# Side-chain changes in a nanobody against a Lentzea anti-sigma factor antagonist

The target is an anti-sigma factor antagonist from Lentzea, or possibly one domain of it.

Target sequence: MLVVTTAESSGVSTVLTVAGVLDTDGAERLLSRIDRLLGQGRRRLVLDLDGVEFCDSSGVSALVRGHARASAAAGGLRIAAASPQVLKVLKISGLARMFGLKSTVDKLASANTVRS

Starting nanobody: QVQLVETGGGLVQPGGSLRLSCTASGYDIEYLSMNWVRQAPGKGLEWLSGIRGVDGKTYYVDSVKGRFTISRDNAKNTLYLQMNSLQPDDTAVYFCARLVSGPAPGRTLSRWGQGTQVTVSS

Structure prediction before any mutation:
């Protein structure tokens, strides 16, 4: 079961803390909450998915659709944190950059001349 | 993939200063509440300071107010703890941490780095 446990606003961004399972039912719950926030004029959305234990293709589809809906409302959707499983799914799907996830490039920059 | 890595610990004399760093991978700390906690030898974990992601507001336990400063560099995705006026009682392993709620009431998911040792001794 997916639970959106917190929606915090700073006047610019709204952060949704999400936990549980992002499957077909979870996808519907997430999109419904996103639609409600967009309807309230909260168009810059940030997801904290560190508590999401599982994400399937329905979950990925919901993230992409939520991003599209927020963009259509002249806002955006970012992911500020992802559990290891969600991060893996997003990277395999080629979607991590779409959501603004921070890269592990800092390690490469620290060793930026040579790889042993 | 998801990592918090603390650095900057070491041995310092009483009254001295250290700056701890925590580099995050897989997190965008600009939008996340981040914390410093410590564990002294033989004791439990002690929360010290936090910074709220959405507005950068900072919080401190009374024992470190005025001596410790939490900050962050969002471009480097790095959290800092500047520690001044260190005393032997500050000797501990220091961790940066995420504290998150789970799907049920009262549940907390926590992620910690491996920690960095701070030793304050003559």
């Amino acid at each position: 079961m997916l639970v959106v446990t917190t929606a915090e606003s700073s006047g610019v961004s709204t952060v949704l803390t999400v936990a549980g399972v992002l499957d077909t039912d979870g996808a519907e719950r997430l999109l419904s909450r996103i639609d409600r926030l967009l309807g309230q004029g909260r168009r810059r959305l940030v997801l904290d998915l560190d508590g999401v234990e599982f994400c399937d293709s329905s979950g990925v589809s919901a993230l992409v659709r939520g991003h599209a809906r927020a963009s259509a409302a002249a806002g955006g959707l970012r992911i500020a944190a992802a559990s290891p499983q969600v991060l893996k799914v997003l990277k395999i799907s080629g979607l991590a950059r779409m959501f603004g996830l921070k890269s592990t490039v800092d390690k490469l920059a620290s060793a930026n001349t040579v790889r042993s | 993939q998801v990592q918090l890595v603390e650095t900057g610990g070491g041995l310092v004399q009483p009254g001295g200063s250290l700056r701890l760093s925590c580099t995050a991978s897989g997190y965008d700390i600009e939008y996340l509440s981040m914390n410093w906690v410590r564990q002294a030898p033989g004791k439990g974990l002690e929360w010290l300071s936090g910074i709220r992601g959405v507005d950068g507001k900072t919080y401190y336990v009374d024992s470190v107010k005025g001596r410790f400063t939490i900050s962050r560099d969002n471009a480097k995705n790095t959290l800092y703890l500047q520690m001044n006026s260190l005393q032997p009682d500050d000797t501990a392993v220091y961790f940066c941490a995420r504290l998150v709620s789970g799907p049920a009431p009262g549940r907390t998911l926590s992620r910690w780095g491996q920690g960095t040792q701070v030793t304050v001794s003559s």

The site consists mostly of strands and loops. It offers nonpolar side chains (V3, V15, A19, V46, A80, A81), acids (E8, D48, D50) and bases (R78, K102). Numbering runs sequentially along each chain and follows no antibody scheme.

All structures and binding effects described here come from prediction, not measurement. Each mutant is built on the best design so far, called the reference, and compared with it. Only improvements are carried forward.

## Y to L at position 27 and L to F at position 32

In the binder's CDR1, Y27 hydrogen-bonds to target D50 and touches A81, while L32 rests against target D48, A80 and A81. Introduce both changes and what you get is a predicted decline in binding.

The mutant has no reliable pose. Loss of the hydroxyl or crowding by the new ring could be responsible.

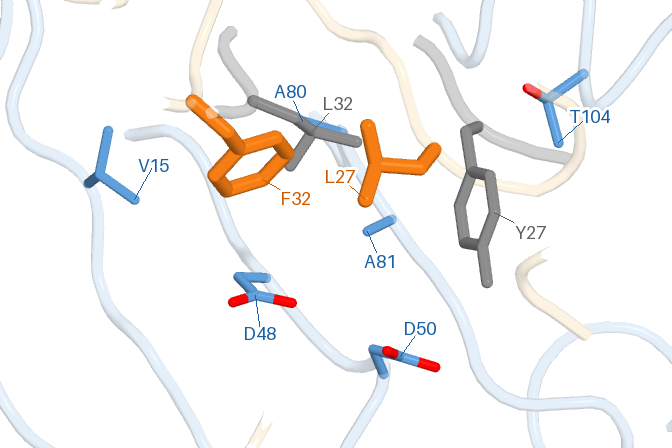
Y to L at position 27 and L to F at position 32 (old side chains gray, new orange), near target D48, D50, A80 and A81 (blue). Dashes in these pictures mark polar contacts in a single prediction; the text counts only contacts that most of the models share.

## P to R at position 103 and R to Y at position 111

In CDR3, P103 grazes target V3, A19 and G20, while R111 forms a salt bridge with target D50 and hydrogen-bonds to its backbone. The pair of changes weakens predicted binding.

No dependable contacts emerge. Tyrosine cannot form the salt bridge, a plausible cost, although the new arginine may also contribute.

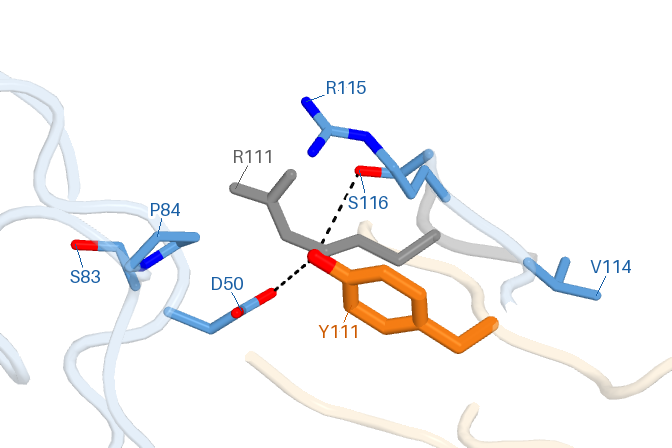
R to Y at position 111, with target D50, S83 and P84.

## D to W at position 28

Binder D28 pairs with target R78 and shares a backbone hydrogen bond with target A80. For the tryptophan mutant, the computed verdict is detrimental.

Its placement is uncertain, but a bulky neutral ring is probably a poor substitute for an acid beside arginine.

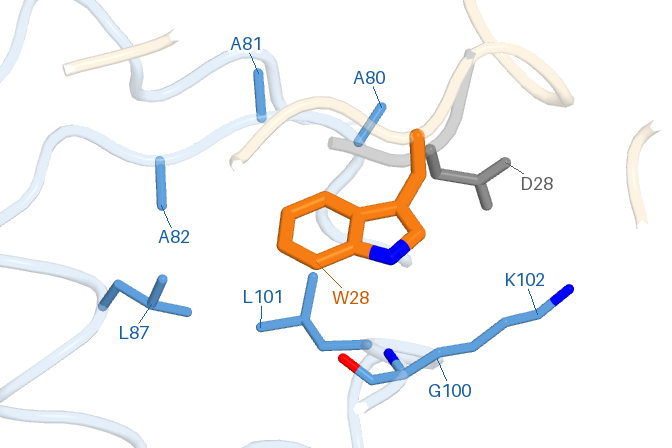
D to W at position 28, with target A80, A81 and K102.

## V to I at position 54 and R to K at position 111

V54, in CDR2, touches target S10 and V15, while binder R111 holds target D50. If both changes are engineered in, the target is expected to find an essentially unchanged partner, so the reference stays.

In a shifted pose, I54 additionally reaches target E8, S9 and S13, but K111 only brushes D50. A gain and a loss may cancel.

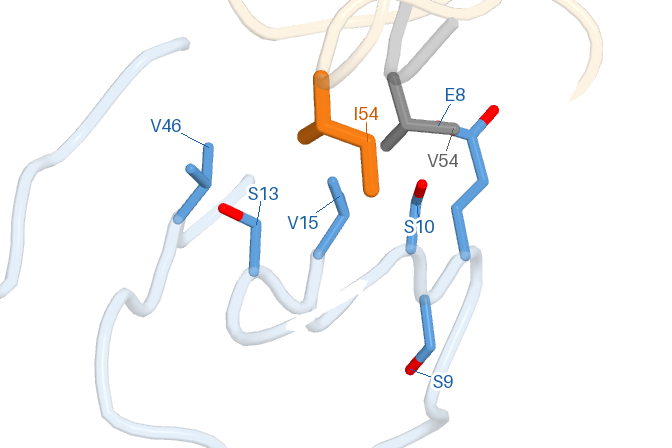
V to I at position 54, with target E8, S9, S10, S13 and V15.

## Y to G at position 31

Binder Y31 lies across target V46, R78 and A80. Glycine, when placed here in the reference, shifts predicted binding very unfavorably.

No convincing pose results. Removing the ring probably leaves this patch uncovered and may also loosen CDR1.

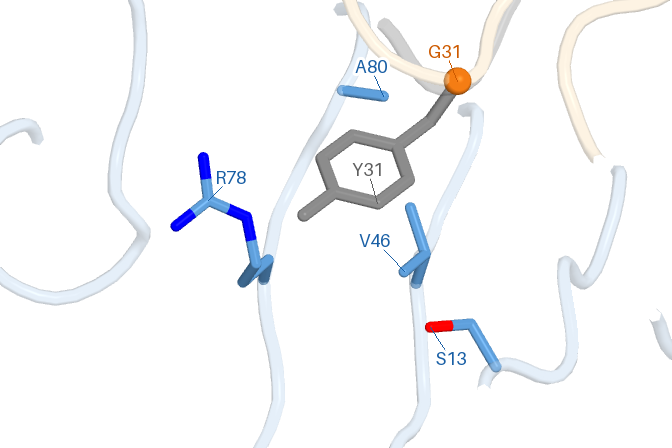
Y to G at position 31, overlaid on the earlier pose, with target V46, R78 and A80.

## L to D at position 32

Binder L32 sits against target D48, A80 and A81. When binding is modelled for the aspartate mutant, the result is a large loss relative to the reference.

The geometry is unresolved, but aspartate would bring a charge against two alanines and another acid, a likely mismatch.

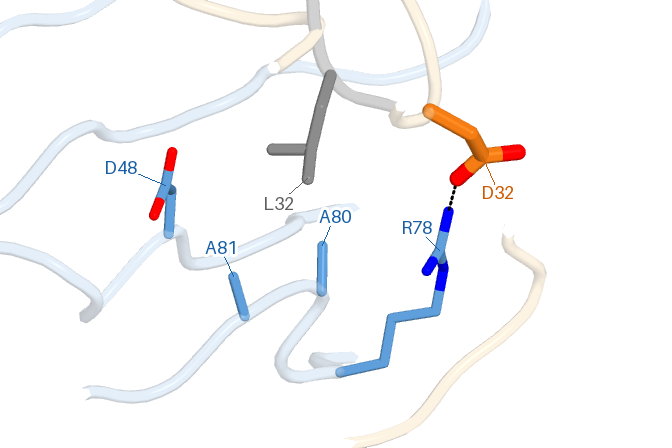
L to D at position 32, with target D48, R78, A80 and A81.

## G to F at position 102 and R to Y at position 111

Binder G102 scarcely meets target T5 and A19, whereas R111 is paired with target D50. Introduce the two aromatic residues and predicted binding declines.

The complex cannot be placed reliably. The lost salt bridge is again a suspect, and the effect of phenylalanine alone remains unknown.

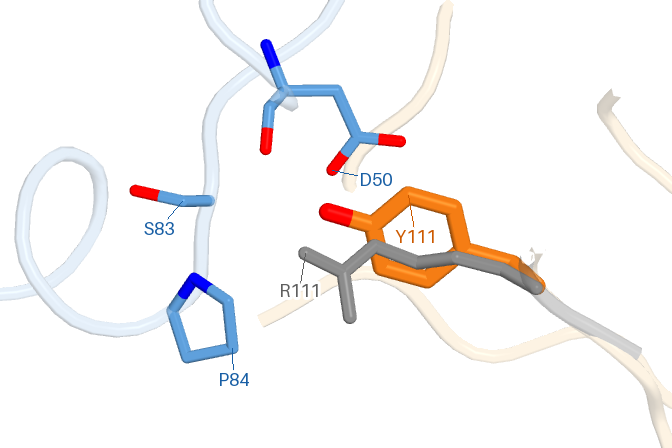
R to Y at position 111, overlaid on the earlier pose, with target D50, S83 and P84.

## D to E at position 28 and R to Y at position 111

Binder D28 and R111 form salt bridges with target R78 and D50, respectively. Changing both greatly weakens predicted binding.

There is no trustworthy pose to inspect. Glutamate keeps the charge but may be too long, compounding any cost of losing the arginine.

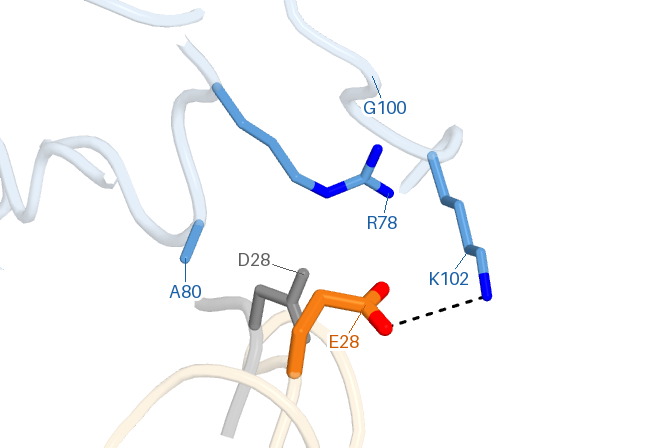
D to E at position 28, with target R78, A80 and K102.

## V to L at position 54 and P to L at position 105

Binder V54 touches target S10 and V15, while P105 in CDR3 makes no lasting contact. The computed verdict on the two leucines is beneficial, and this mutant becomes the reference.

L54 spreads over target E8, S9, S10, S13 and V15, with a backbone hydrogen bond to E8, and L105 reaches target V3. The pose shifts, parting binder Y27 from target D50. Added packing probably outweighs that loss, though neither leucine can be credited alone.

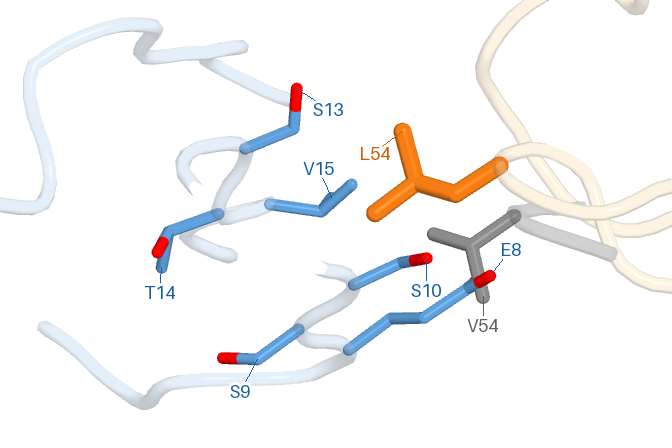
V to L at position 54, with target E8, S9, S10, S13 and V15.

## D to S at position 28

Binder D28 now pairs with target K102 and retains its backbone bond to target A80. If serine is engineered in, the target is expected to find a far looser partner.

The pose becomes uncertain. Serine could still make the backbone bond, which points to the missing carboxylate as the likely cause.

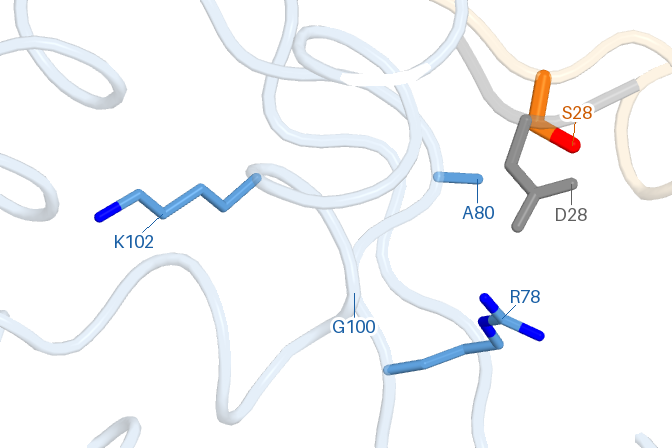
D to S at position 28, with target R78, A80 and K102.

## R to N at position 98

R98, in CDR3, forms salt bridges with target D48 and D50. Asparagine, when placed in the reference, shifts modelled binding sharply for the worse.

No clear arrangement emerges. A short, neutral amide presumably lacks both the reach and the charge to engage these acids.

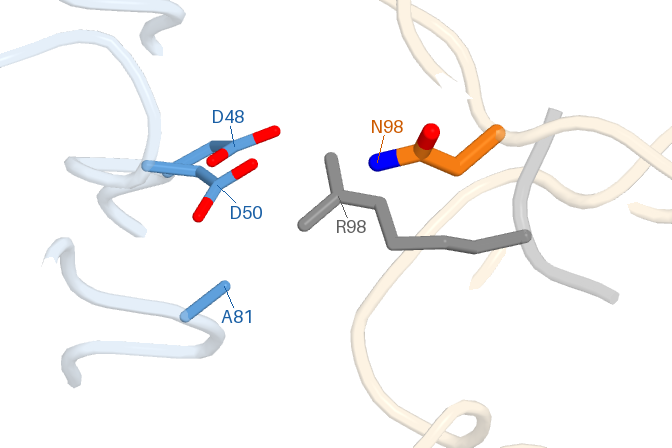
R to N at position 98, with target D48, D50 and A81.

## G to Y at position 102

Binder G102 has no persistent target contact in this reference. When binding is modelled for the tyrosine mutant, the result is a gain, and the change is carried forward.

Y102 lies against target T17, A19 and G51 and hydrogen-bonds to the G51 backbone. The pose adjusts, and binder D28 regains target R78. The ring appears to fill unused surface while offering a polar group to exposed backbone.

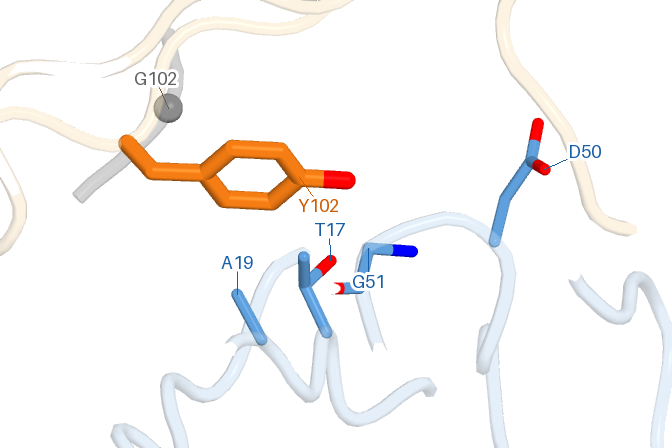
G to Y at position 102, with target T17, A19 and G51.

## R to H at position 98

Binder R98 still bridges target D48 and D50. Introduce histidine and what you get is a steep decline in predicted binding.

The mutant lacks a dependable pose. Histidine is shorter and mostly uncharged at neutral pH, so it probably cannot sustain either bridge.

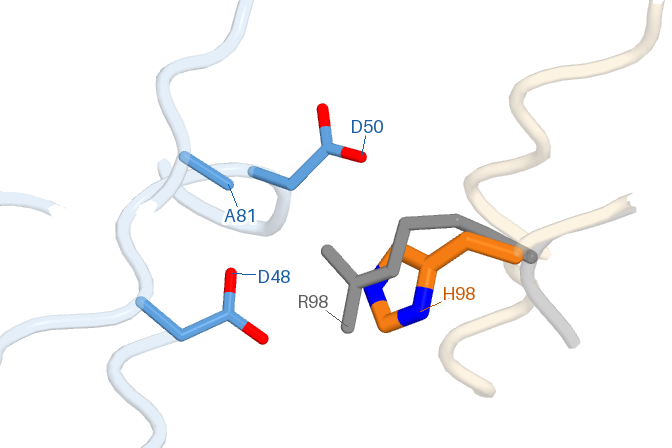
R to H at position 98, overlaid on the earlier pose, with target D48 and D50.

## R to N at position 98, with Y102 present

Asparagine again replaces the arginine that holds target D48 and D50, now in a binder carrying Y102. The change greatly weakens predicted binding.

Again no pose is convincing. The tyrosine's added contacts apparently cannot make up for the lost charge pairing.

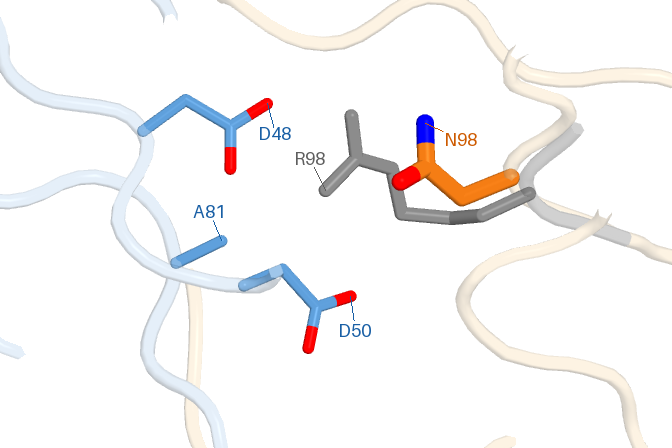
R to N at position 98, overlaid on the earlier pose, with target D48 and D50.

## L to F at position 54

Binder L54 covers target E8, S9, S10, S13 and V15. For phenylalanine, the computed verdict is inconsequential, and leucine stays.

F54 touches only target E8 and S9, but binder D55 also loses its close approach to the like-charged E8. Less repulsion may offset poorer packing.

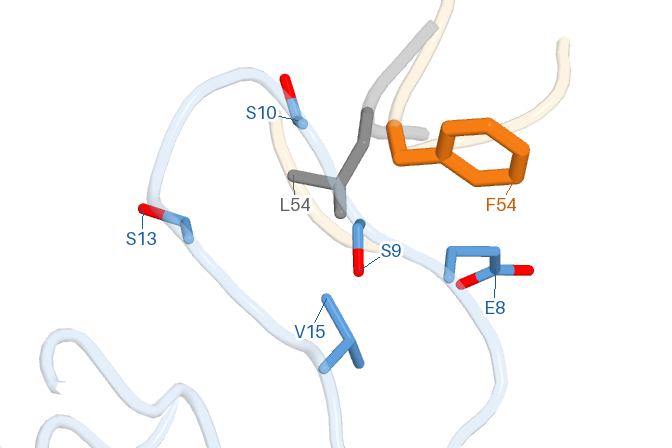
L to F at position 54, with target E8, S9, S10, S13 and V15.

## D to S at position 28 and L to R at position 109

Binder D28 pairs with both target R78 and K102, and L109 in CDR3 leans on target D50. With both changes engineered in, the target is expected to find a much looser partner.

S28 keeps the backbone bond to target A80 but neither salt bridge, while R109 hydrogen-bonds to the backbone of target D50. The earlier result for serine alone suggests that the lost charge explains much of the decline.

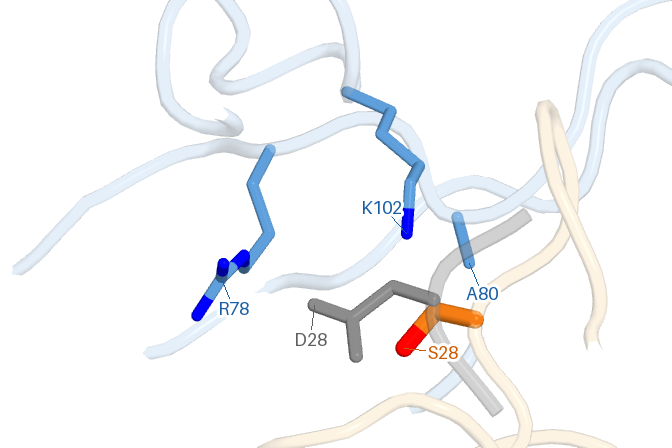
D to S at position 28, with target R78, A80 and K102.

## D to S at position 55

D55, in CDR2, makes a backbone hydrogen bond to target E8, with the two negative side chains close together. Serine, when placed in the reference, shifts predicted binding favorably and is retained.

S55 keeps that bond and adds another to E8. A repulsion has probably been exchanged for an attraction.

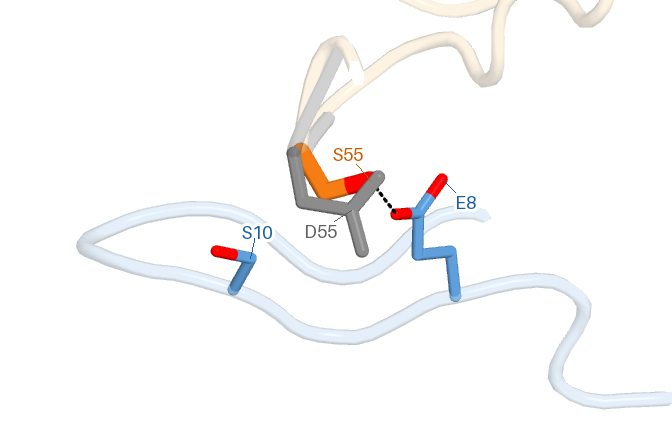
D to S at position 55, with target E8 and S10.

## L to F at position 54, with S55 present

Binder L54 still covers target E8, S9, S10, S13 and V15. When binding is modelled for phenylalanine in this setting, the result is a loss relative to the reference.

The pose moves, F54 touches only target E8 and S13, and binder S55 loses its bonds to E8. With no repulsion left to relieve, the ring's poorer fit may now go uncompensated.

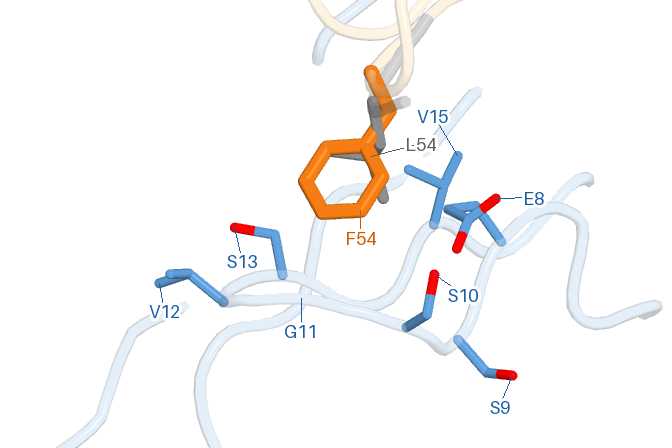
L to F at position 54, with target E8, S10, S13 and V15.

## Y to G at position 102

Binder Y102 covers target T17, A19 and G51 and bonds to the G51 backbone. Introduce glycine and what you get is a large decline in predicted binding.

G102 merely grazes target T5, and in the shifted pose binder Y27 leaves target D50 and A81. The tyrosine thus seems to steady the interface beyond its own contacts.

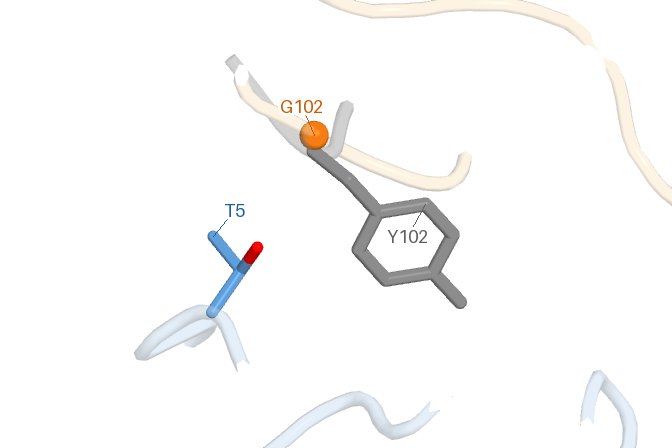
Y to G at position 102, with the old binder overlaid on the new pose near target T5.

## The resulting design and what the target favors

The best design carries V to L at position 54, D to S at position 55, G to Y at position 102 and P to L at position 105. It is predicted to bind far better than the start, with moderate confidence in the modelled interface.

Final nanobody: QVQLVETGGGLVQPGGSLRLSCTASGYDIEYLSMNWVRQAPGKGLEWLSGIRGLSGKTYYVDSVKGRFTISRDNAKNTLYLQMNSLQPDDTAVYFCARLVSYPALGRTLSRWGQGTQVTVSS

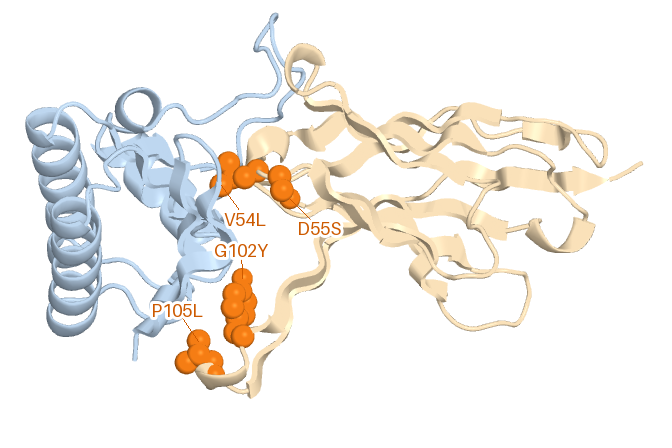
The final complex, with the target pale blue, the binder pale orange and the changed side chains as orange spheres.

The predictions favor matched charges: an arginine at binder position 98 for target D48 and D50, and an aspartate at 28 beside target R78 and K102. Binder R111 also pairs with target D50, though its importance is less certain because it is never changed alone. Beside target E8, position 55 does better with serine than with aspartate.

They also favor well-fitted packing. Tyrosines at binder positions 31 and 102 cover the target surfaces around V46 and A19, respectively, and leucine at 32 suits target A80 and A81. Leucines at 54 and 105, favored as a pair, reach target V15 and V3.

The predictions argue against removing the charge at binder position 28 or 98, placing aspartate at 32 or 55, or reducing 31 or 102 to glycine. Every mutant with tyrosine at 111 fares worse, and phenylalanine at 54 is neutral or harmful depending on its neighbor at 55.